# Designing a minibinder against RecX

The target is the regulatory protein RecX.

Target sequence: MSTQEATPRDDAIRLLARRDYSRSELMSRLAARGHAPDDIASLLDALADEGLQSDARFAEQFVRSRLSRGQGAMKIRAELGARGVTDEVAREALEGEAPDWHRLACEALAKRFDSPGRDPRERAKRERFLASRGFDFEQVRHAMAHAWENTR

Starting binder sequence: SSFTEKLRWAIFINQLGELDDDDGDDDISPDDKKFDKLLLMAYIKKAIAIENGEVDEDSDVNDFLR

A model of the two together, with the target as the first chain:
């Protein structure tokens, strides 16, 4: 018996004690530590059954964090997908937060820029900023029209 | 606004990103710059799907990001 080697479960518990992980992210972390793929798959199923790992809980925490950073739904959904979360789970997490996308787009824009911009290049720079944050076309147009109405 | 207007907008945003990157200008993170390119690709894929009769203009562009 090697008492100096951590089991996949011990490693997973240490990771999960610090924060939530998606199944895919936890799988990658355990693989990087040299654990066998079959052992990892079985462990992740067990951890999900026990409620210690949850893609739904991960997605909820992820959404809250990214909303606080001023990110829009398109990017949040894409990033959750890249982490192995299904779009169904991602959309459910977003719906649970029920964000006011128009207000959030306005806030992100006004936090970065003091004014709407005077010429087409300045306006395009502001639009690119919001698009890069994952706001959709209508949200960007709304924010460009309204973001500086409440600068008092 | 029509899908064609949104596609032109995505093309313009990507072209502006190429200019901004060269100037060393701006606060857009590397991760946000990567998203610019993903967004343009999604609109192109949707345009092709519309031309092929697979979806309409009301379809969710996020389906082309995944």
């Amino acid at each position: 018996m090697s008492t100096q080697e951590a089991t996949p479960r011990d490693d997973a518990i240490r990771l999960l004690a610090r924060r939530d992980y998606s199944r895919s992210e936890l799988m990658s972390r355990l693989a990087a530590r040299g654990h066998a793929p079959d052992d990892i798959a079985s462990l992740l199923d067990a951890l999900a059954d026990e409620g210690l790992q949850s893609d739904a809980r991960f997605a909820e925490q992820f959404v809250r964090s990214r909303l606080s950073r001023g990110q829009g739904a398109m990017k949040i959904r894409a990033e959750l997908g890249a982490r192995g979360v299904t779009d169904e789970v991602a959309r459910e997490a977003l719906e649970g937060e029920a964000p006011d996308w128009h207000r959030l787009a306005c806030e992100a824009l006004a936090k970065r820029f003091d004014s709407p911009g005077r010429d087409p290049r300045e306006r395009a720079k502001r639009e690119r900023f919001l698009a890069s944050r994952g706001f959709d076309f209508e949200q960007v147009r709304h924010a460009m029209a309204h973001a500086w109405e409440n600068t008092r | 606004s029509s899908f064609t207007e949104k596609l032109r907008w995505a093309i313009f945003i990507n072209q502006l990103g190429e200019l901004d990157d060269d100037d060393g200008d701006d606060d857009i993170s590397p991760d946000d710059k990567k998203f610019d390119k993903l967004l343009l690709m999604a609109y192109i894929k949707k345009a092709i799907a519309i031309e092929n009769g697979e979806v309409d203009e009301d379809s969710d562009v996020n389906d082309f990001l995944r």

Every structure here is a computer model, and every effect on binding is calculated rather than measured.

## The two helices and their connecting loop

Q: What does S1L+D25E+D26Q+F35M do to the starting binder, our first baseline? Its Phe35 rests on target Met74, Lys75, Ser132 and Gly134, and its Asp25 pairs with target Lys125. Ser1 and Asp26 have no steady partners.

A: Predicted affinity falls sharply, and the model finds no convincing placement for the mutant. Losing a well-seated aromatic ring is a plausible cause, but the changes cannot be separated.

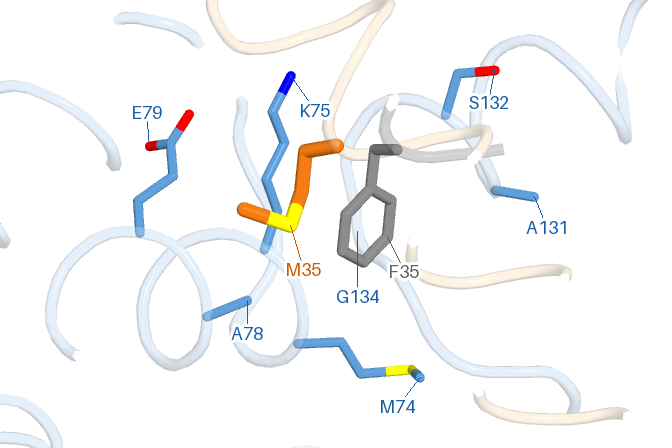
F35M overlaid on the baseline pose near Met74, Lys75 and Ser132, with the old side chain gray, the new one orange and target residues blue. Only one of the repeated predictions is pictured each time, with dashes for its possible hydrogen bonds; a bond that most other predictions lack is treated as absent in the text.

Q: Binder Ile13, in the first helix, lies against target Glu127 and Arg128. How does I13E fare?

A: The mutant is far less likely to bind, by the model, and has no reliable pose. Glutamate might seem a partner for arginine, but here it probably puts charge into a greasy contact, close to another acid.

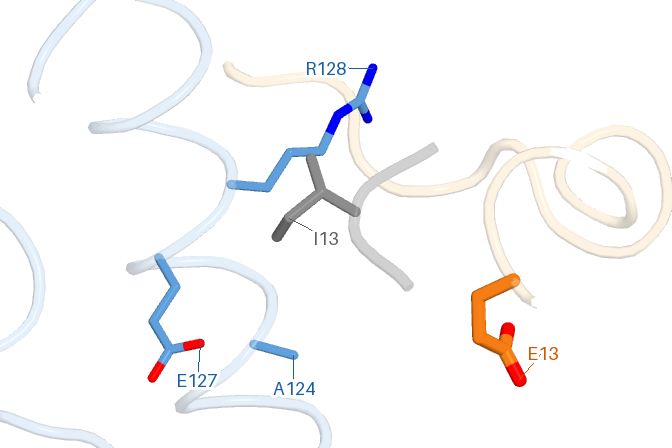
I13E overlaid on the baseline pose beside target Ala124, Glu127 and Arg128.

Q: Binder Glu5 touches target Phe137 and forms a salt bridge with target Arg141. What happens with E5F?

A: Predicted affinity hardly moves, and the baseline stays. The new ring finds no steady partner, which suggests that the old contacts contribute little.

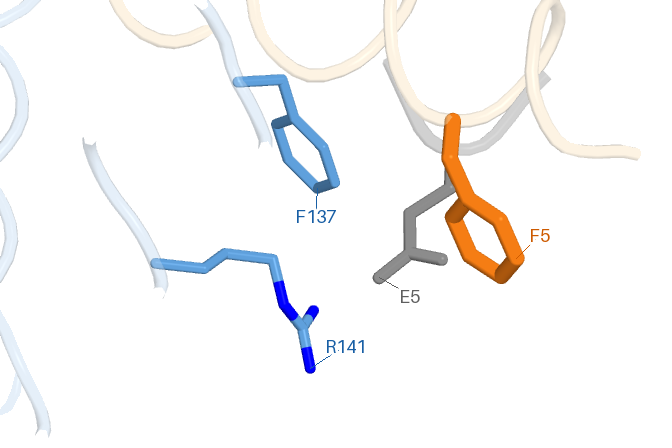
E5F with target Phe137 and Arg141.

Q: What about S1M+T4I+E51A+N62D? Of these binder residues only Asn62, in the C-terminal tail, has steady contacts: it hydrogen-bonds to the backbone of target Met74 and leans on Met74 and Arg77.

A: This is expected to be a much weaker binder, with no dependable pose. Aspartate cannot donate the amide's hydrogen bond and adds charge to an already acidic tail, though the other changes may share the blame.

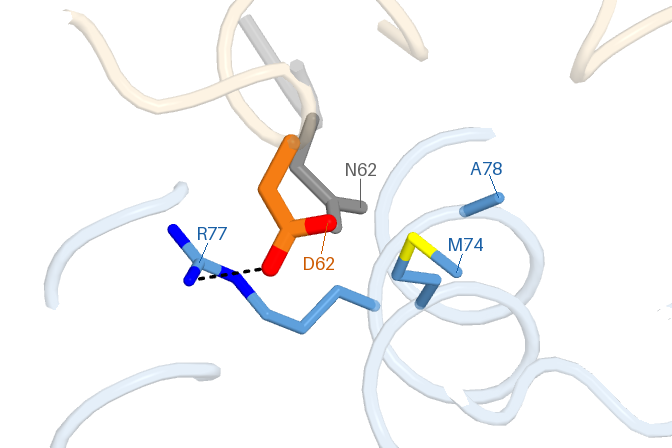
N62D with target Met74, Arg77 and Ala78.

## Around target Arg128

Q: Binder Lys33, in the second helix, just grazes target Arg128. What follows from reversing its charge with K33E?

A: Predicted affinity rises, and the mutant becomes the baseline. Glu33 has no steady partner, but the binder shifts. Its Gly17 backbone now hydrogen-bonds to Arg128, its Asp36 packs there, and its Lys37 comes close. Binder Asp20 and Ile28 lose their hold on Arg128, and Asp27 its bridge to target Arg112. Less positive charge may help in this setting, though the gain looks indirect.

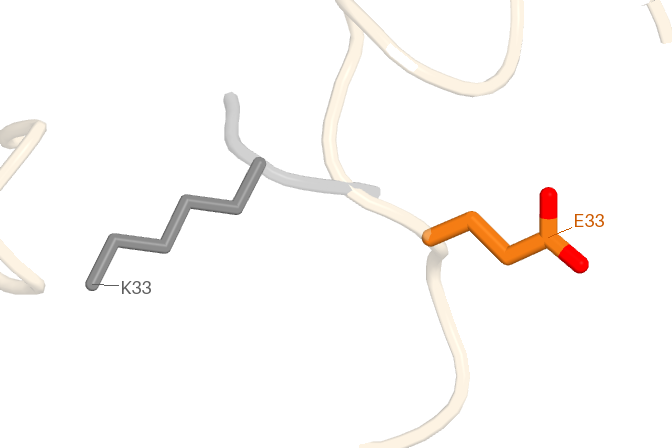
K33E, with the previous binder overlaid on the mutant's pose and no target residue near enough to draw.

Q: Binder Lys37 now sits near the like charge of target Arg128. What does K37N do?

A: By the model, binding becomes much less likely, and no trustworthy pose emerges. The contacts do not explain this. Asparagine is a poor helix former, so it may unsettle the binder itself.

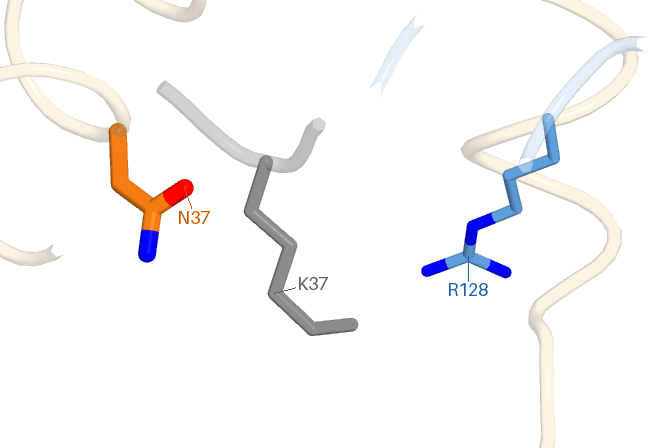
K37N overlaid on the baseline pose near target Arg128.

Q: How does E18D+D22S+D27S+K37R compare? Binder Glu18, Asp22 and Asp27 brush target Lys125, Arg112 and Arg66 respectively, while Lys37 is near target Arg128.

A: Predicted affinity falls, so the baseline stands. In a shifted pose, Asp18 skims Arg128 and the other new residues lack steady contacts. Binder Asp25 and Asp32 gain salt bridges to target Arg112 and Lys75, yet these do not compensate. Removing acids opposite a basic surface may be the cost, but no change is isolated.

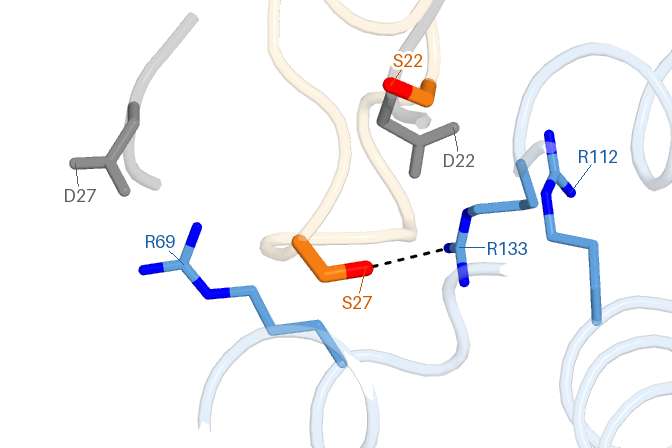
D27S and D22S near target Arg69, Arg112 and Arg133, with the previous binder overlaid on the mutant's pose.

Q: And L19I+D23H+F35L+N62D? In this baseline, binder Leu19 lies on target Arg128 and Phe129, and Asp23 skims target Ser132 and Arg133. Binder Phe35 occupies its site by target Met74, while Asn62 hydrogen-bonds to Met74 and Arg77.

A: A far weaker binder is expected, and the model cannot place it with confidence. Replacing Phe35 and introducing Asp62 have each appeared in an earlier steep loss, which makes both suspects without convicting either.

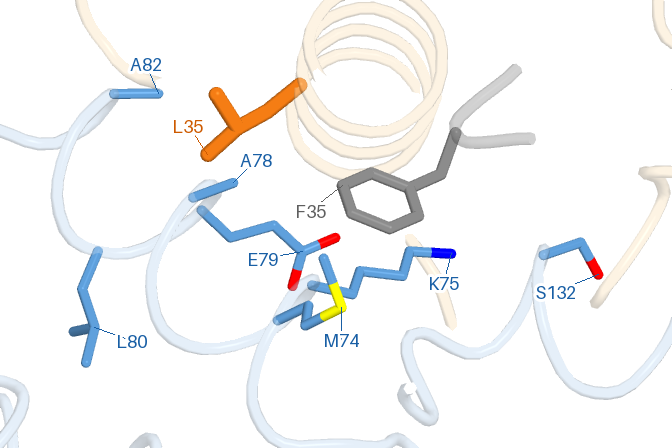
F35L overlaid on the baseline pose among target Met74, Lys75, Ala78 and Ser132.

Q: The backbone of binder Gly17 hydrogen-bonds to target Arg128. What comes of adding a methyl group with G17A?

A: Predicted affinity drops, and glycine stays. Ala17 packs against Arg128 in place of the hydrogen bond, and the pose moves. Binder Ile28 and Asp32 gain contacts, but Ile13 leaves target Glu127 and Asp60 loses a bridge to target Arg91. Even a methyl group may crowd this close approach.

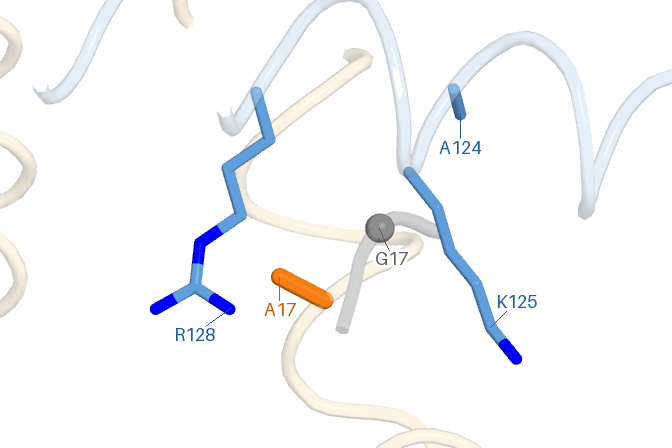
G17A with target Ala124, Lys125 and Arg128.

Q: Binder Asp36 touches target Arg128 and Ser132 and makes a salt bridge with the arginine. What is the effect of D36L?

A: The model expects a stronger binder, which becomes the baseline. Leu36 keeps both neighbors and also reaches target Ala131. As the pose adjusts, binder Ile28 settles on Arg128 and Ser132, the backbone hydrogen bond to Arg128 passes from Gly17 to Ile13, and Lys37 moves away. Covering the alanine and the arginine's hydrocarbon stem is apparently worth more here than pairing charges.

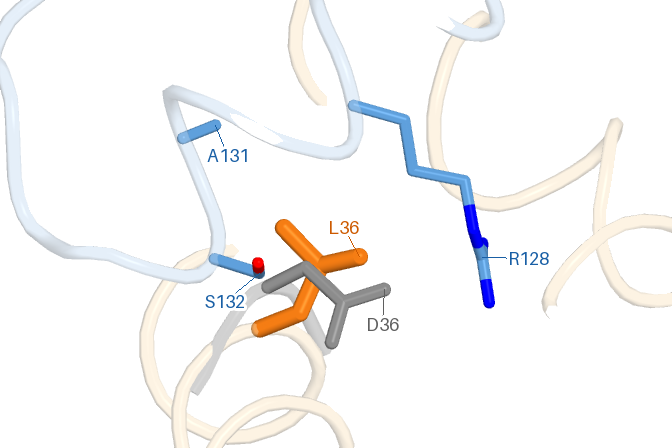
D36L with target Arg128, Ala131 and Ser132.

## The Met74 patch and the first helix

Q: Binder Leu39, a turn further along the second helix, rests on target Met74. Where does L39E leave us?

A: Binding is less likely, by the model, and leucine is kept. Glu39 still touches Met74, but binder Asn62 loses its hydrogen bond there and Leu65 leaves target Ala78. A new hydrogen bond from binder Ser1 to target Glu138 does not make up for it. The charge probably disturbs a nonpolar cluster that also holds the tail.

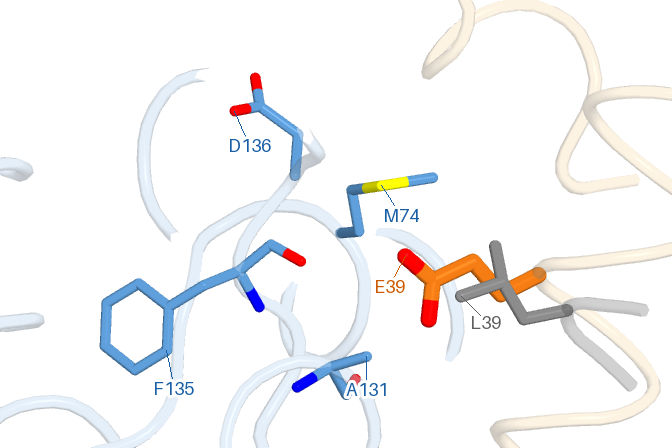
L39E with target Met74, Ala131, Phe135 and Asp136.

Q: Binder Ile13 now packs against target Arg128 and hydrogen-bonds to it through the backbone. What does I13L do?

A: Predicted affinity is about level, so the baseline is unchanged. Leu13 keeps those interactions and adds target Glu127, while binder Ile28 reaches target Phe129. Either aliphatic shape seems acceptable where glutamate is not.

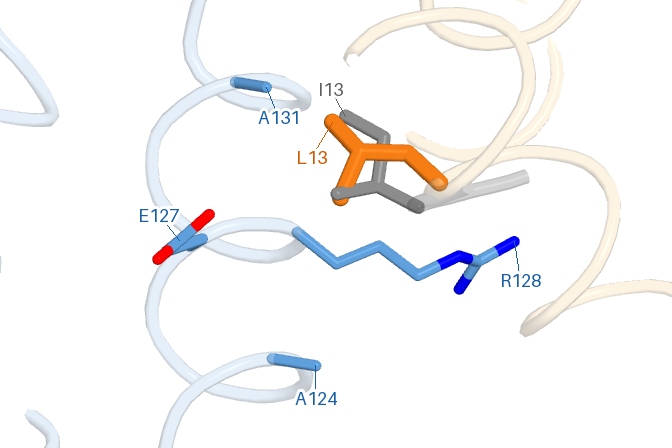
I13L with target Ala124, Glu127, Arg128 and Ala131.

Q: What if that change has company, as in I13L+D20L+N62S+L65F? Binder Ile13 is on target Arg128 and Asp20 has no steady partner. In the tail, Asn62 holds target Met74 and Arg77, and Leu65 touches target Ala78.

A: Predicted affinity climbs, and all these changes enter the baseline. Leu13 stays on Arg128, Leu20 lies along target Lys125, and Phe65 spans Met74 and Ala78. Ser62 retains only Arg77, so the old hydrogen bond is dispensable here. Binder Asp23 and Asp25 gain bridges to target Arg121, and Trp9 reaches target Asp136. Since I13L alone is neutral, the added packing at 20 and 65 is a likely, though unproven, source of the gain.

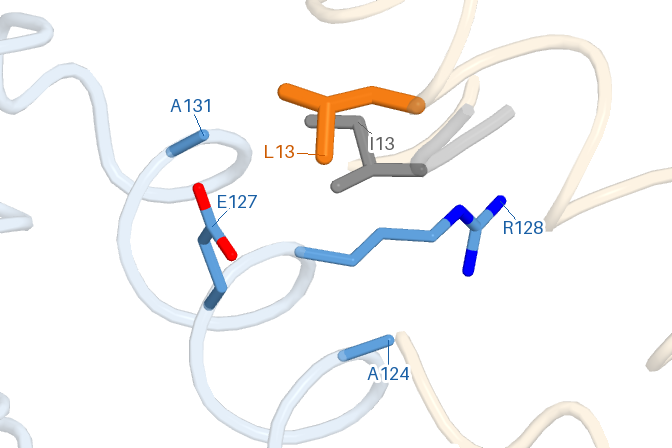
I13L within this combined mutant, with target Ala124, Glu127, Arg128 and Ala131.

## The loops and their neighboring helix ends

Q: How does S1A+I28L+E33K+V61I turn out? Binder Ser1 touches target Phe137 and hydrogen-bonds to Glu138, and Ile28 lies on target Arg128 and Phe129. Binder Glu33 has by now paired with Arg128, and Val61 grazes target Met74.

A: The mutant is expected to bind more strongly and takes over as the baseline. Ala1, Leu28 and Ile61 keep the same partners, with Ala1 bonding through its backbone. Lys33 only brushes Arg128, binder Leu20 gains contact with it, and Leu13 loses its hydrogen bond. The contacts single out no cause, but undoing K33E within an improved mutant suggests that its benefit depends on context.

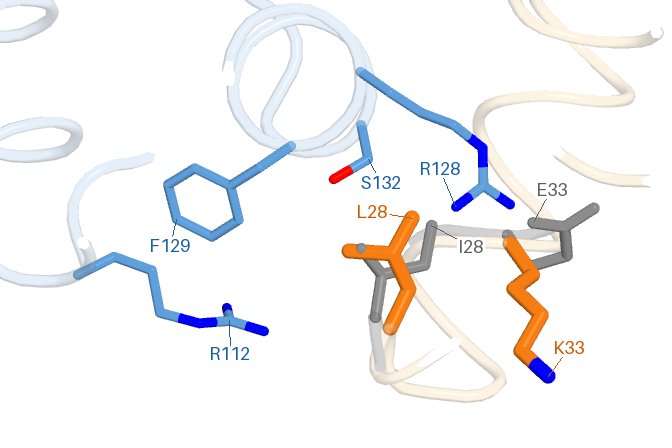
I28L and E33K with target Arg112, Arg128, Phe129 and Ser132.

Q: Binder Asp32, early in the second helix, bridges target Lys75 and Arg133 and touches Ser132. What does D32Y bring?

A: Predicted affinity plunges, leaving no credible pose, and aspartate stays. A small acid probably suits this spot between positive charges, whereas tyrosine is neutral and may be too bulky.

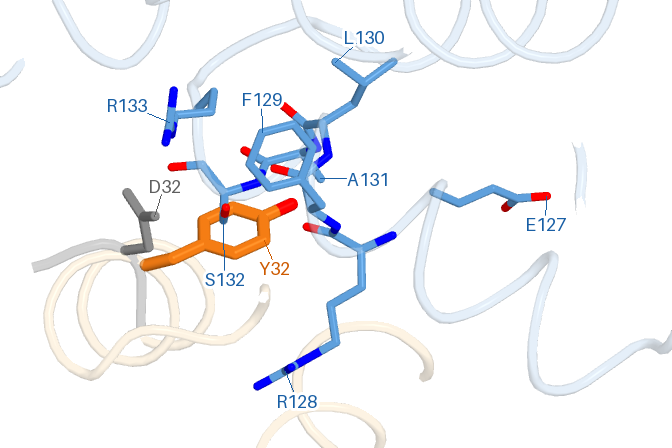
D32Y overlaid on the baseline pose near target Arg128, Ser132 and Arg133.

Q: Binder Asp21, late in the first helix, has no steady target contact. What about D21A?

A: The mutant is about as likely to bind, by the model, and the baseline is retained. Ala21 finds no partner either, so this acid appears to matter little.

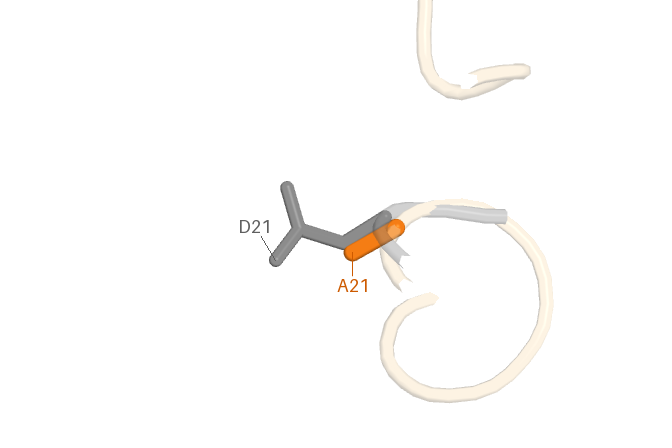
D21A, with no target residue near enough to draw.

## What RecX asks of a binder

The best design is the baseline reached with S1A+I28L+E33K+V61I. It has a confidently modelled interface and is predicted to bind far better than the start, from which it differs by S1A+I13L+D20L+I28L+D36L+V61I+N62S+L65F.

Final binder sequence: ASFTEKLRWAIFLNQLGELLDDDGDDDLSPDDKKFLKLLLMAYIKKAIAIENGEVDEDSDISDFFR

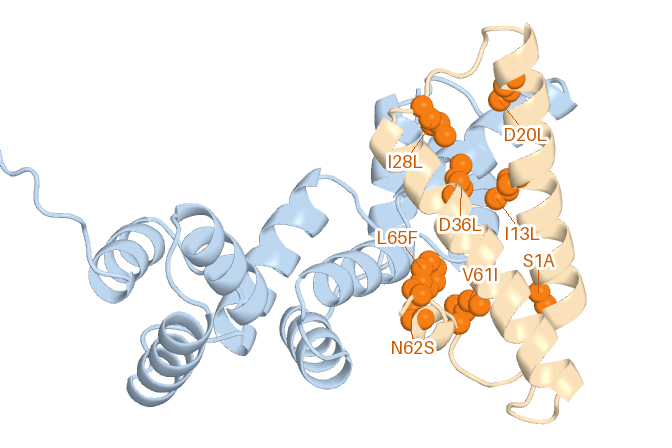
The whole final complex, with the target pale blue, the binder pale orange and side chains that differ from the start as orange spheres.

The predictions favor nonpolar side chains around target Arg128, supplied by binder positions 13, 16, 20, 28 and 36. Single changes support leucine over aspartate at 36, and leucine or isoleucine at 13. Binder Phe35, Leu39 and Phe65 cover target Met74, while Trp9 lies on target Ala131, Phe137 and Val140, although Trp9 is never varied.

They also favor acids facing the surrounding positive charges, above all binder Asp32 between target Lys75 and Arg133. Binder Asp23, Asp25 and Asp27 reach target Arg121, Lys125 and Arg112, but their individual worth is untested.

The changes to avoid, by the model, are glutamate at binder positions 13 and 39, tyrosine at 32, asparagine at 37 and, in the pose tested, alanine at 17. Replacing Phe35 or placing aspartate at 62 also looks risky, though that evidence comes only from combined changes.